Researcher: The target is the IPT/TIG domain of contact site A protein from Dictyostelium discoideum. The site lies mostly on its beta strands, with a few loop residues alongside, and the binder is a nanobody.

Target sequence: PTITAVSNGKFGVPTYITITGTGFTGTPVVTIGGQTCDPVIVANTASLQCQFSAQLAPGNSNFDVIVKVGGVPSTGGNGLFKYT

Starting nanobody: QVQLQESGGGLVQAGGSLRLSCAASGTIDSIRVSGWYRQAPGKERELVASIFSGGGTFYADSVKGRFTISRDNAKNTVYLQMNSLKPEDTAVYYCAVAFKGKRYKEYGFAYWGQGTQVTVSS

Modelled complex:
Amino acid sequence: PTITAVSNGKFGVPTYITITGTGFTGTPVVTIGGQTCDPVIVANTASLQCQFSAQLAPGNSNFDVIVKVGGVPSTGGNGLFKYT
Amino acid sequence: QVQLQESGGGLVQAGGSLRLSCAASGTIDSIRVSGWYRQAPGKERELVASIFSGGGTFYADSVKGRFTISRDNAKNTVYLQMNSLKPEDTAVYYCAVAFKGKRYKEYGFAYWGQGTQVTVSS
């Protein structure tokens, strides 16, 4: 799968994430900064949603987003998640 | 162990409104997201709207500004308010629910309703 866009988060509250890309089939697994975004809902093969309840360390950091489909990790998601 | 009962479909003229309901029963405390999908003849099933237990909502671009998803926790019922209906909204509408931490088949959802027909005439 590939990732082309990830919606932003807000620090201190649970965040509802939209991920745009390709190859979103089956039951994808999503991590952001190494933390699970769950549950994951597939809108179509190019779009998915998940609830991100973990809080990553604040600051200037952008965080990597990984979508795994059938164990295959995505490309393109490095540094696409940030807090606003 | 969740059963979903859809209602509220029917025939409506273009520009009209309908409200779909999805009443859930069974082990409903674990539901983390509810969604409405639709499938028109000859087309693939598509997500119309979803609502997470914490209140987050999402809409397909084709329905933004016209459809509203909501939840009545006291009735364990999810609604889809469909305003300004167009003939291209004609489809069977399915509700579905998902839980945290489990892998599920169809689009991430564990349980699906049987569907309710919405027909929008011109």

How do they meet?

Modeller: All the structures and binding effects here are computed estimates, which experiments would have to confirm. Numbering runs sequentially along each chain and follows no antibody scheme.

In the binder's CDR1, Arg32 and Val33 rest on target Pro39, and Val33 also meets target Ile41. In CDR2, Phe52 covers target Tyr16, Pro39, Gln49, Cys50 and Gln51, while Phe58 lies against target Tyr16, Ile17 and Gln49. Binder Ser50 hydrogen-bonds to target Gln49, as the Gly54 backbone does to target Tyr16.

In CDR3, Lys100 and Gly101 engage target Asp38, Tyr107 pairs backbones with target Val42 and packs against it, and Phe109 sits on target Ile41. From the framework, Tyr37 bonds to the backbone of target Val42, and Leu47 touches target Ala43.

Researcher: What does G56P do in CDR2?

Modeller: It is predicted to be neutral, so the parent sequence, the best design so far, stays as it is. Glycine only grazes target Tyr16, whereas the proline ring settles against it. However, binder Gly54 loses its backbone bond to that tyrosine, Phe52 leaves target Pro39, and Phe58 leaves target Ile17. The gain and losses may cancel.

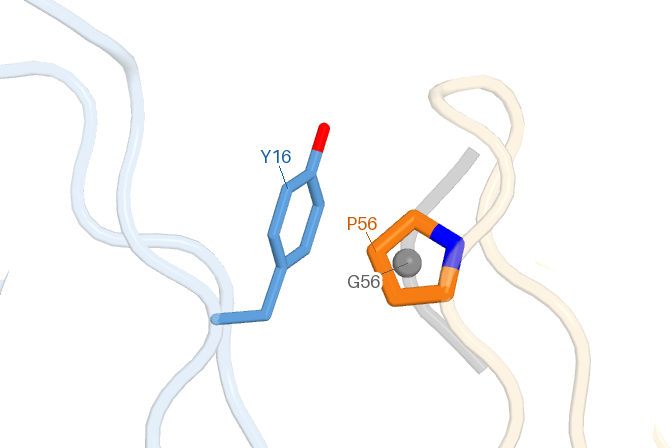
G56P is shown near target Tyr16, with the old side chain in gray, the new one in orange and the target in blue. In every panel, a dashed line is a polar contact in that particular model; the text counts only contacts that most of the models share.

Researcher: And F99D, in CDR3?

Modeller: This variant is superior by the score and becomes the parent sequence. Phe99 only brushes target Pro39, and aspartate makes no lasting target contact, so the effect appears indirect. Target Asp38 switches partners, giving up binder Lys100 and Gly101 for Arg32, which forms a salt bridge to its side chain and a hydrogen bond to its backbone. Binder Phe52 also gains packing against target Ile41. Any of these shifts might contribute.

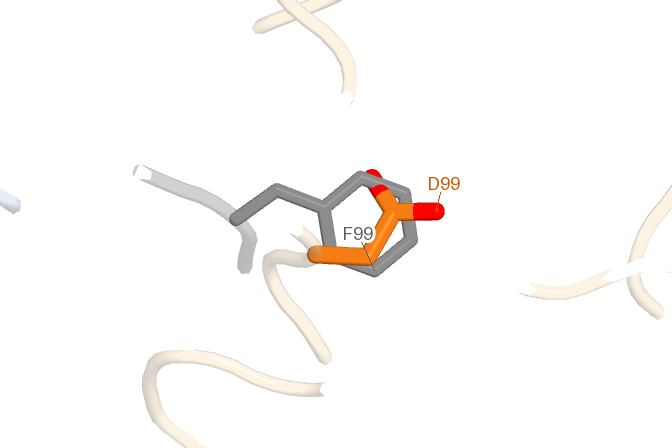
F99D is shown with no target residue close enough to be drawn.

Researcher: What about S30R+G56P+Y104P, one change in each CDR?

Modeller: The combination is predicted to be beneficial, and all three changes join F99D in the parent sequence. Position 30 has no stable target contact as serine or arginine, and position 104 skims target Thr27 as either tyrosine or proline. Pro56 again leans on target Tyr16, while the Gly54 backbone bond disappears. These contacts don't explain the gain, and no single change can take credit, particularly as G56P alone is neutral in the starting design.

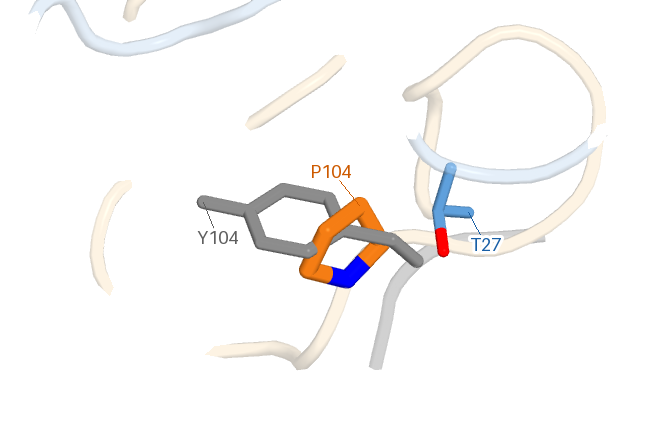
Y104P is shown near target Thr27.

Researcher: How does F58N fare in CDR2?

Modeller: It is inferior by the score and is set aside. Phenylalanine spans target Tyr16 and Gln49, but asparagine reaches only the glutamine. A small polar amide is probably a poor substitute for an aromatic ring against tyrosine.

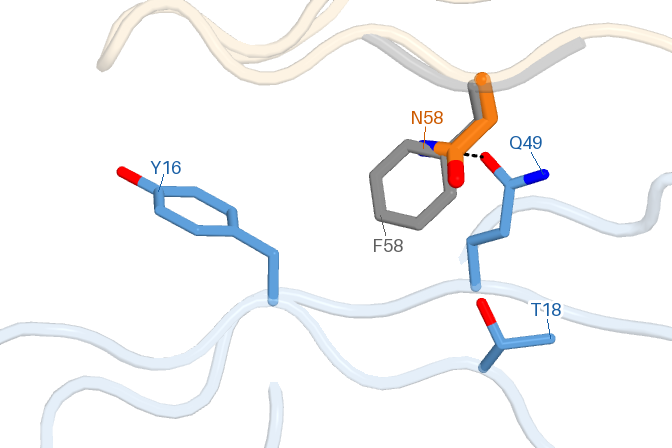
F58N is shown with target Tyr16, Thr18 and Gln49.

Researcher: What happens with F109W in CDR3?

Modeller: The change is predicted to be strongly deleterious, so Phe109 stays. Either ring contacts target Ile41, but with tryptophan present, binder Val33 loses its packing against target Pro39. The larger indole may push neighboring parts of the interface out of place, even though the chemistry remains aromatic.

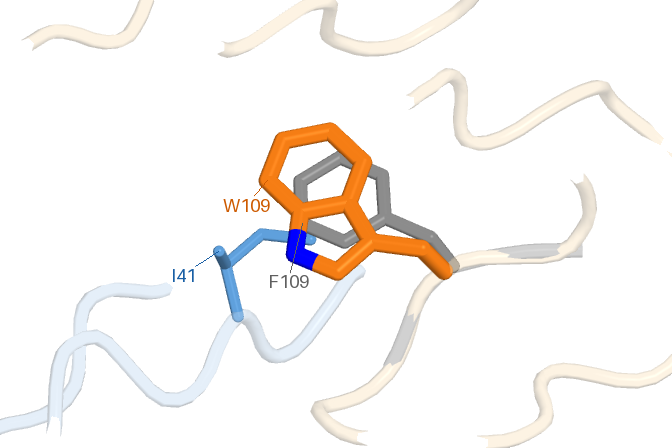
F109W is shown beside target Ile41.

Researcher: Take R32G+Y107D+G108E, across CDR1 and CDR3.

Modeller: That variant is far inferior by the score and is dropped. It has no reliable bound arrangement from which to read new contacts. In the parent sequence, Arg32 engages target Asp38 and Pro39, Tyr107 lies along target Val42, and Gly108 lightly touches target Gly26, Thr27, Val40 and Ile41. Removing the arginine side chain and placing two acids near largely nonpolar residues could both be costly, but their effects can't be separated.

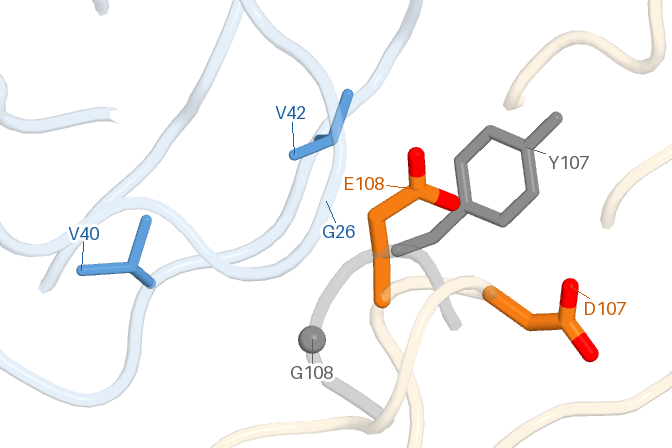
Y107D+G108E is laid onto the parent sequence's pose, with target Gly26, Val40 and Val42.

Researcher: And S50A+F58Y+Y107W, in CDR2 and CDR3?

Modeller: Together they are predicted to be highly deleterious, and none is kept. Ala50 lacks the hydroxyl that bonds to target Gln49 and merely grazes target Ile41. Tyr58 retains target Gln49 but trades target Tyr16 for Ala43. Trp107 keeps its contacts with target Val42, adding a backbone bond to target Gly26 and packing against target Asn44, and the binder's Lys105 backbone bonds to target Thr27. Meanwhile, binder Phe52 loses target Gln49, Cys50 and Gln51. Extra CDR3 contacts apparently fail to offset the disturbance in CDR2.

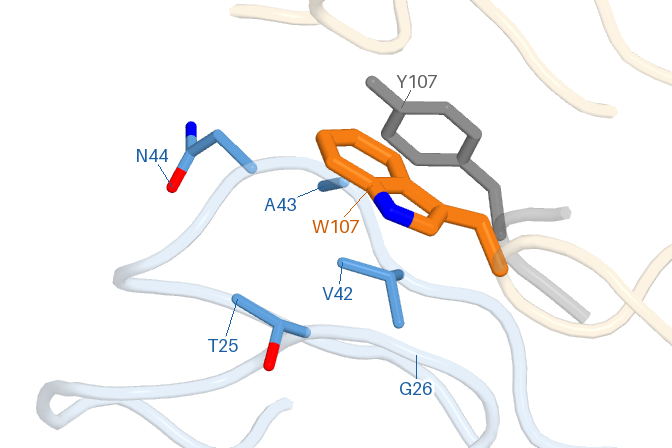
Y107W is shown among target Thr25, Gly26, Val42, Ala43 and Asn44.

Researcher: What does F52Y do in CDR2?

Modeller: By the score it is inferior, so Phe52 remains. The phenylalanine touches target Tyr16, Pro39, Ile41, Gln49, Cys50 and Gln51. Tyrosine gains a hydrogen bond to target Gln49 but packs only against target Tyr16. Accommodating the hydroxyl probably draws the ring out of its snug seat.

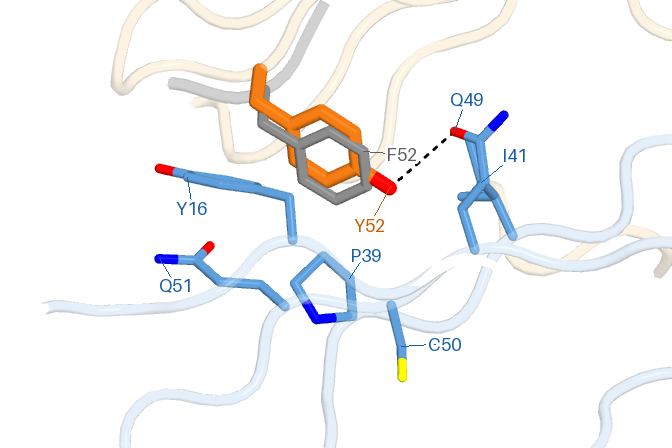
F52Y is shown with target Tyr16, Pro39, Ile41, Gln49, Cys50 and Gln51.

Researcher: How about R32Y+G54S+Y107W, spread over the three CDRs?

Modeller: It is predicted to be strongly deleterious, and the parent sequence stands. The variant can't be placed on the target with confidence. It replaces the arginine paired with target Asp38, adds a side chain near target Tyr16 and enlarges the ring on target Val42. Both variants containing Y107W fare badly, though neither isolates it.

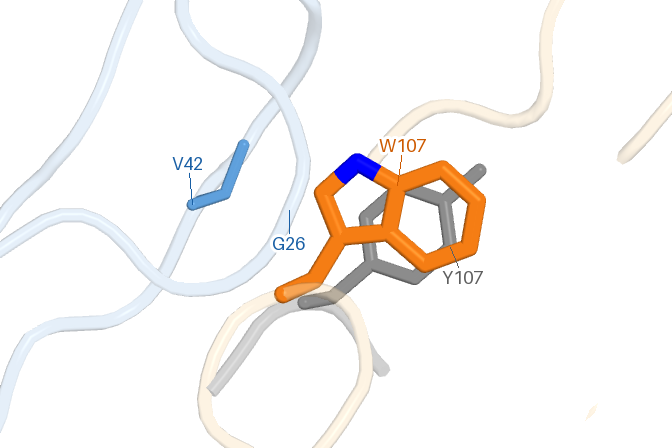
Y107W is shown with target Gly26 and Val42.

Researcher: And R32Q alone, in CDR1?

Modeller: That change is predicted to be neutral, and the parent sequence keeps arginine. Glutamine still rests on target Pro39 but loses both the salt bridge to target Asp38 and the bond to its backbone. Those polar links therefore seem dispensable, perhaps because water competes for them. This also cautions against crediting the salt bridge for the benefit of F99D.

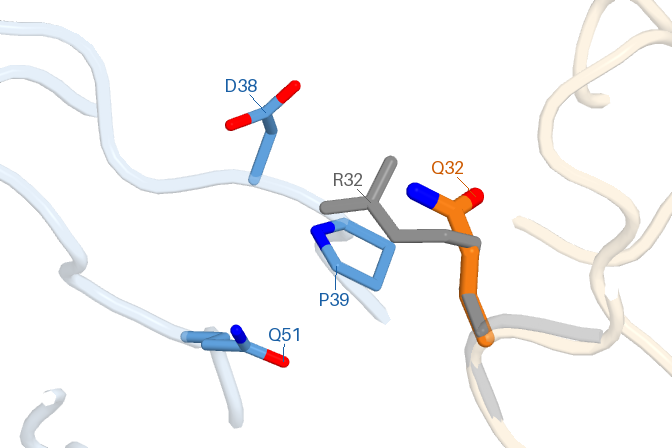
R32Q is shown with target Asp38, Pro39 and Gln51.

Researcher: What comes of F52L+G54E+Y107R, in CDR2 and CDR3?

Modeller: The variant is far inferior by the score and goes no further. Of the broad patch under Phe52, leucine retains only target Tyr16. Position 54 goes from brushing that tyrosine to brushing target Gln51. Arg107 preserves the backbone pairing and packing with target Val42 and adds a bond to the backbone of target Ala43. Elsewhere, binder Arg32 loses its bond to the target Asp38 backbone, and Pro56 leaves target Tyr16. Reduced CDR2 packing is a plausible cause, although the changes act together.

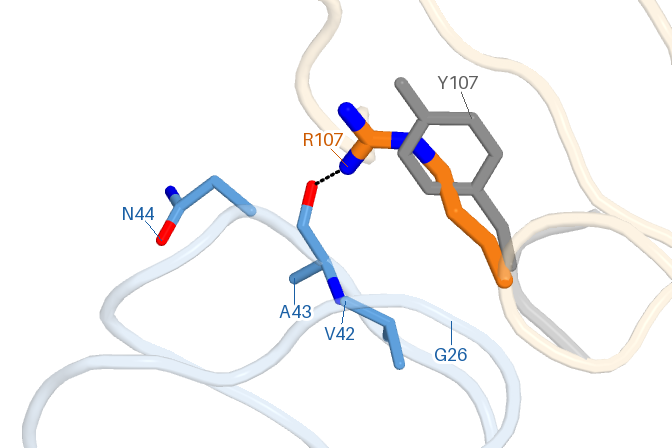
Y107R is shown with target Gly26, Val42, Ala43 and Asn44.

Researcher: Consider V33D+S50A+G54L, in CDR1 and CDR2.

Modeller: This set is predicted to be severely deleterious and is discarded. No dependable pose emerges. Asp33 puts a charge where valine meets the nonpolar target residues Pro39 and Ile41, Ala50 removes the hydroxyl that bonds to target Gln49, and Leu54 replaces a flexible glycine near target Tyr16. Each could play a part.

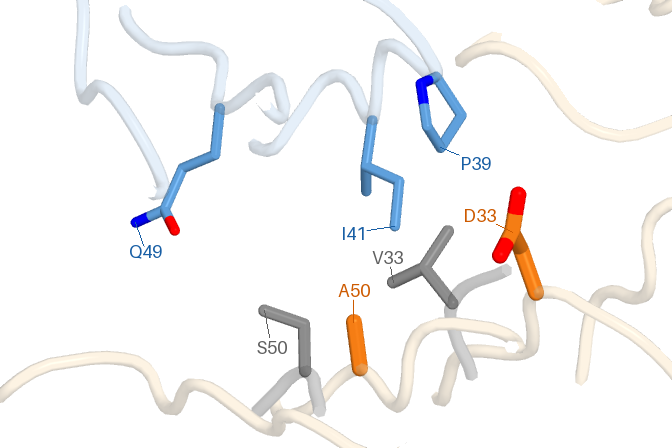
V33D+S50A is shown with target Pro39, Ile41 and Gln49.

Researcher: What about S50T in CDR2?

Modeller: Threonine is inferior by the score, so serine stays. Both hydrogen-bond to target Gln49, and the contacts leave the difference unexplained. The extra methyl group may simply fit poorly.

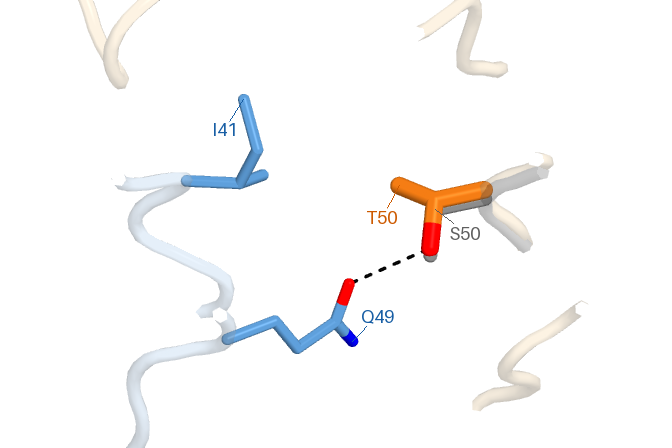
S50T is shown with target Ile41 and Gln49.

Researcher: How does R32N+F52N+F58Y do, in CDR1 and CDR2?

Modeller: It is predicted to be highly deleterious and isn't adopted. Its placement on the target is uncertain. Short amides replace the arginine over target Pro39 and the broadly packed Phe52, while the ring beside target Tyr16 and Gln49 gains a hydroxyl. Losing Phe52 is a reasonable suspect given F52Y, but this variant can't establish that.

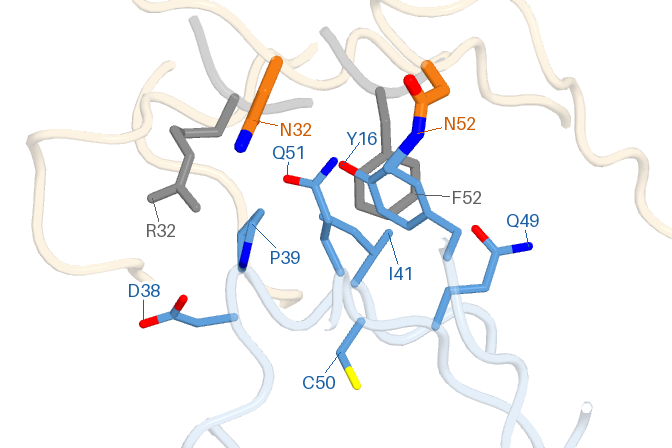
R32N+F52N is shown with target Tyr16, Asp38, Pro39, Ile41, Gln49, Cys50 and Gln51.

Researcher: And S50K+G54D+F109W, in CDR2 and CDR3?

Modeller: By the score it is far inferior, leaving the parent sequence unchanged. There is no trustworthy pose to inspect. A long, charged lysine replaces the small serine at target Gln49, and an acid replaces the glycine near target Tyr16. F109W, over target Ile41, is already very costly alone, so the share of the other two changes is unclear.

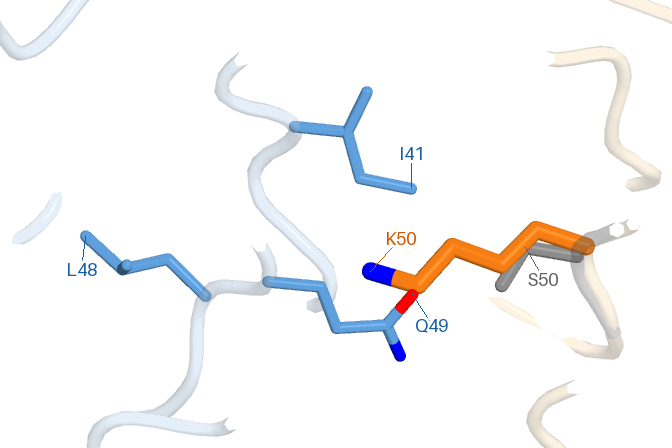
S50K is laid onto the parent sequence's pose, with target Ile41, Leu48 and Gln49.

Researcher: What does F58S do in CDR2?

Modeller: It is predicted to be deleterious, so phenylalanine is retained. Serine forms a hydrogen bond to target Gln49 but gives up the ring's packing against target Tyr16 and Gln49. As with asparagine, a small polar group seems unable to replace that broad surface.

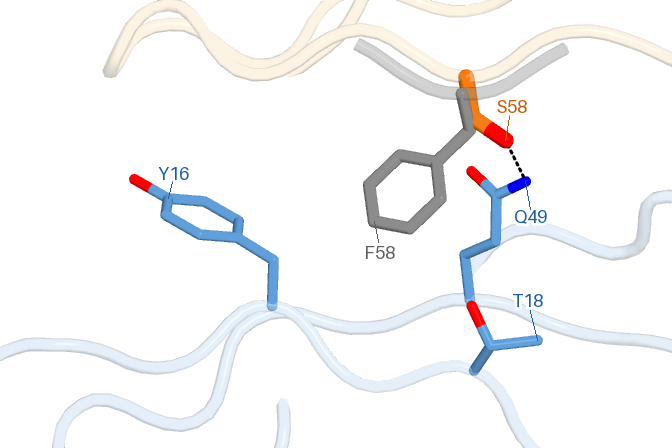
F58S is shown with target Tyr16, Thr18 and Gln49.

Researcher: What about S50L+F58L+F109M, in CDR2 and CDR3?

Modeller: This variant is far inferior by the score and is rejected. It yields no convincing bound structure. Leu50 cannot supply serine's hydrogen bond to target Gln49, and aliphatic chains replace the flat rings against target Tyr16 and Ile41. The combined result suggests that hydrophobicity without a matching shape is insufficient.

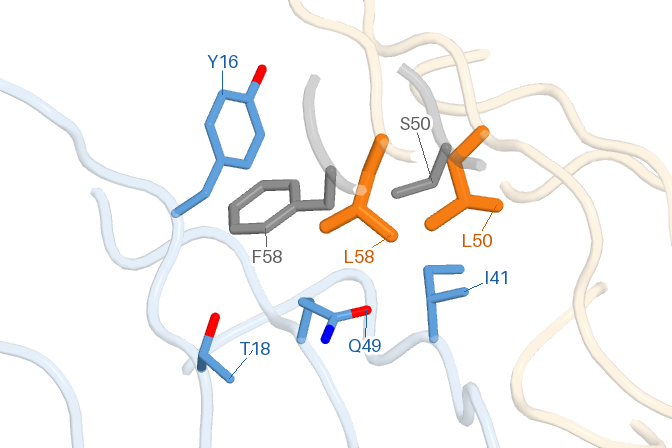
S50L+F58L is shown with target Tyr16, Thr18, Ile41 and Gln49.

Researcher: Which design is best overall?

Modeller: The one carrying S30R+G56P+F99D+Y104P. It is far superior to the start by the score, and its interface is predicted with moderate confidence.

Final sequence: QVQLQESGGGLVQAGGSLRLSCAASGTIDRIRVSGWYRQAPGKERELVASIFSGGPTFYADSVKGRFTISRDNAKNTVYLQMNSLKPEDTAVYYCAVADKGKRPKEYGFAYWGQGTQVTVSS

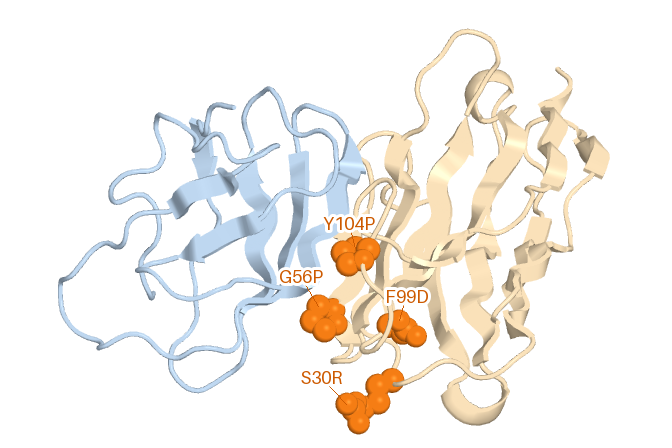
The whole final complex is shown with the target in pale blue, the binder in pale orange and the side chains that differ from the start as orange spheres.

Researcher: So what does this target want from a binder?

Modeller: The predictions favor closely fitted packing over target Tyr16, Pro39, Ile41 and Gln49. The clearest preferences, each supported by single changes, are for phenylalanine at binder positions 52, 58 and 109, and for serine at 50 as a small hydrogen-bonding partner for target Gln49.

The favored model also keeps the nonpolar Val33 against target Pro39 and Ile41, and Pro56 against target Tyr16. Binder Tyr37 and Tyr107 bond to the backbone of target Val42, and Leu47 pairs backbones with target Ala43, though no variant isolates their side-chain needs. Position 32 accepts arginine or glutamine, both of which reach target Pro39. Aspartate is favored over phenylalanine at 99, apparently indirectly, while Arg30, Pro56 and Pro104 are supported only as a set.

The predictions disfavor extra bulk at 50 or 109, a hydroxyl on the ring at 52, small polar residues at 58, and replacing several of the main contact residues at once. At both 52 and 58, they favor keeping broad aromatic packing over trading it for a hydrogen bond.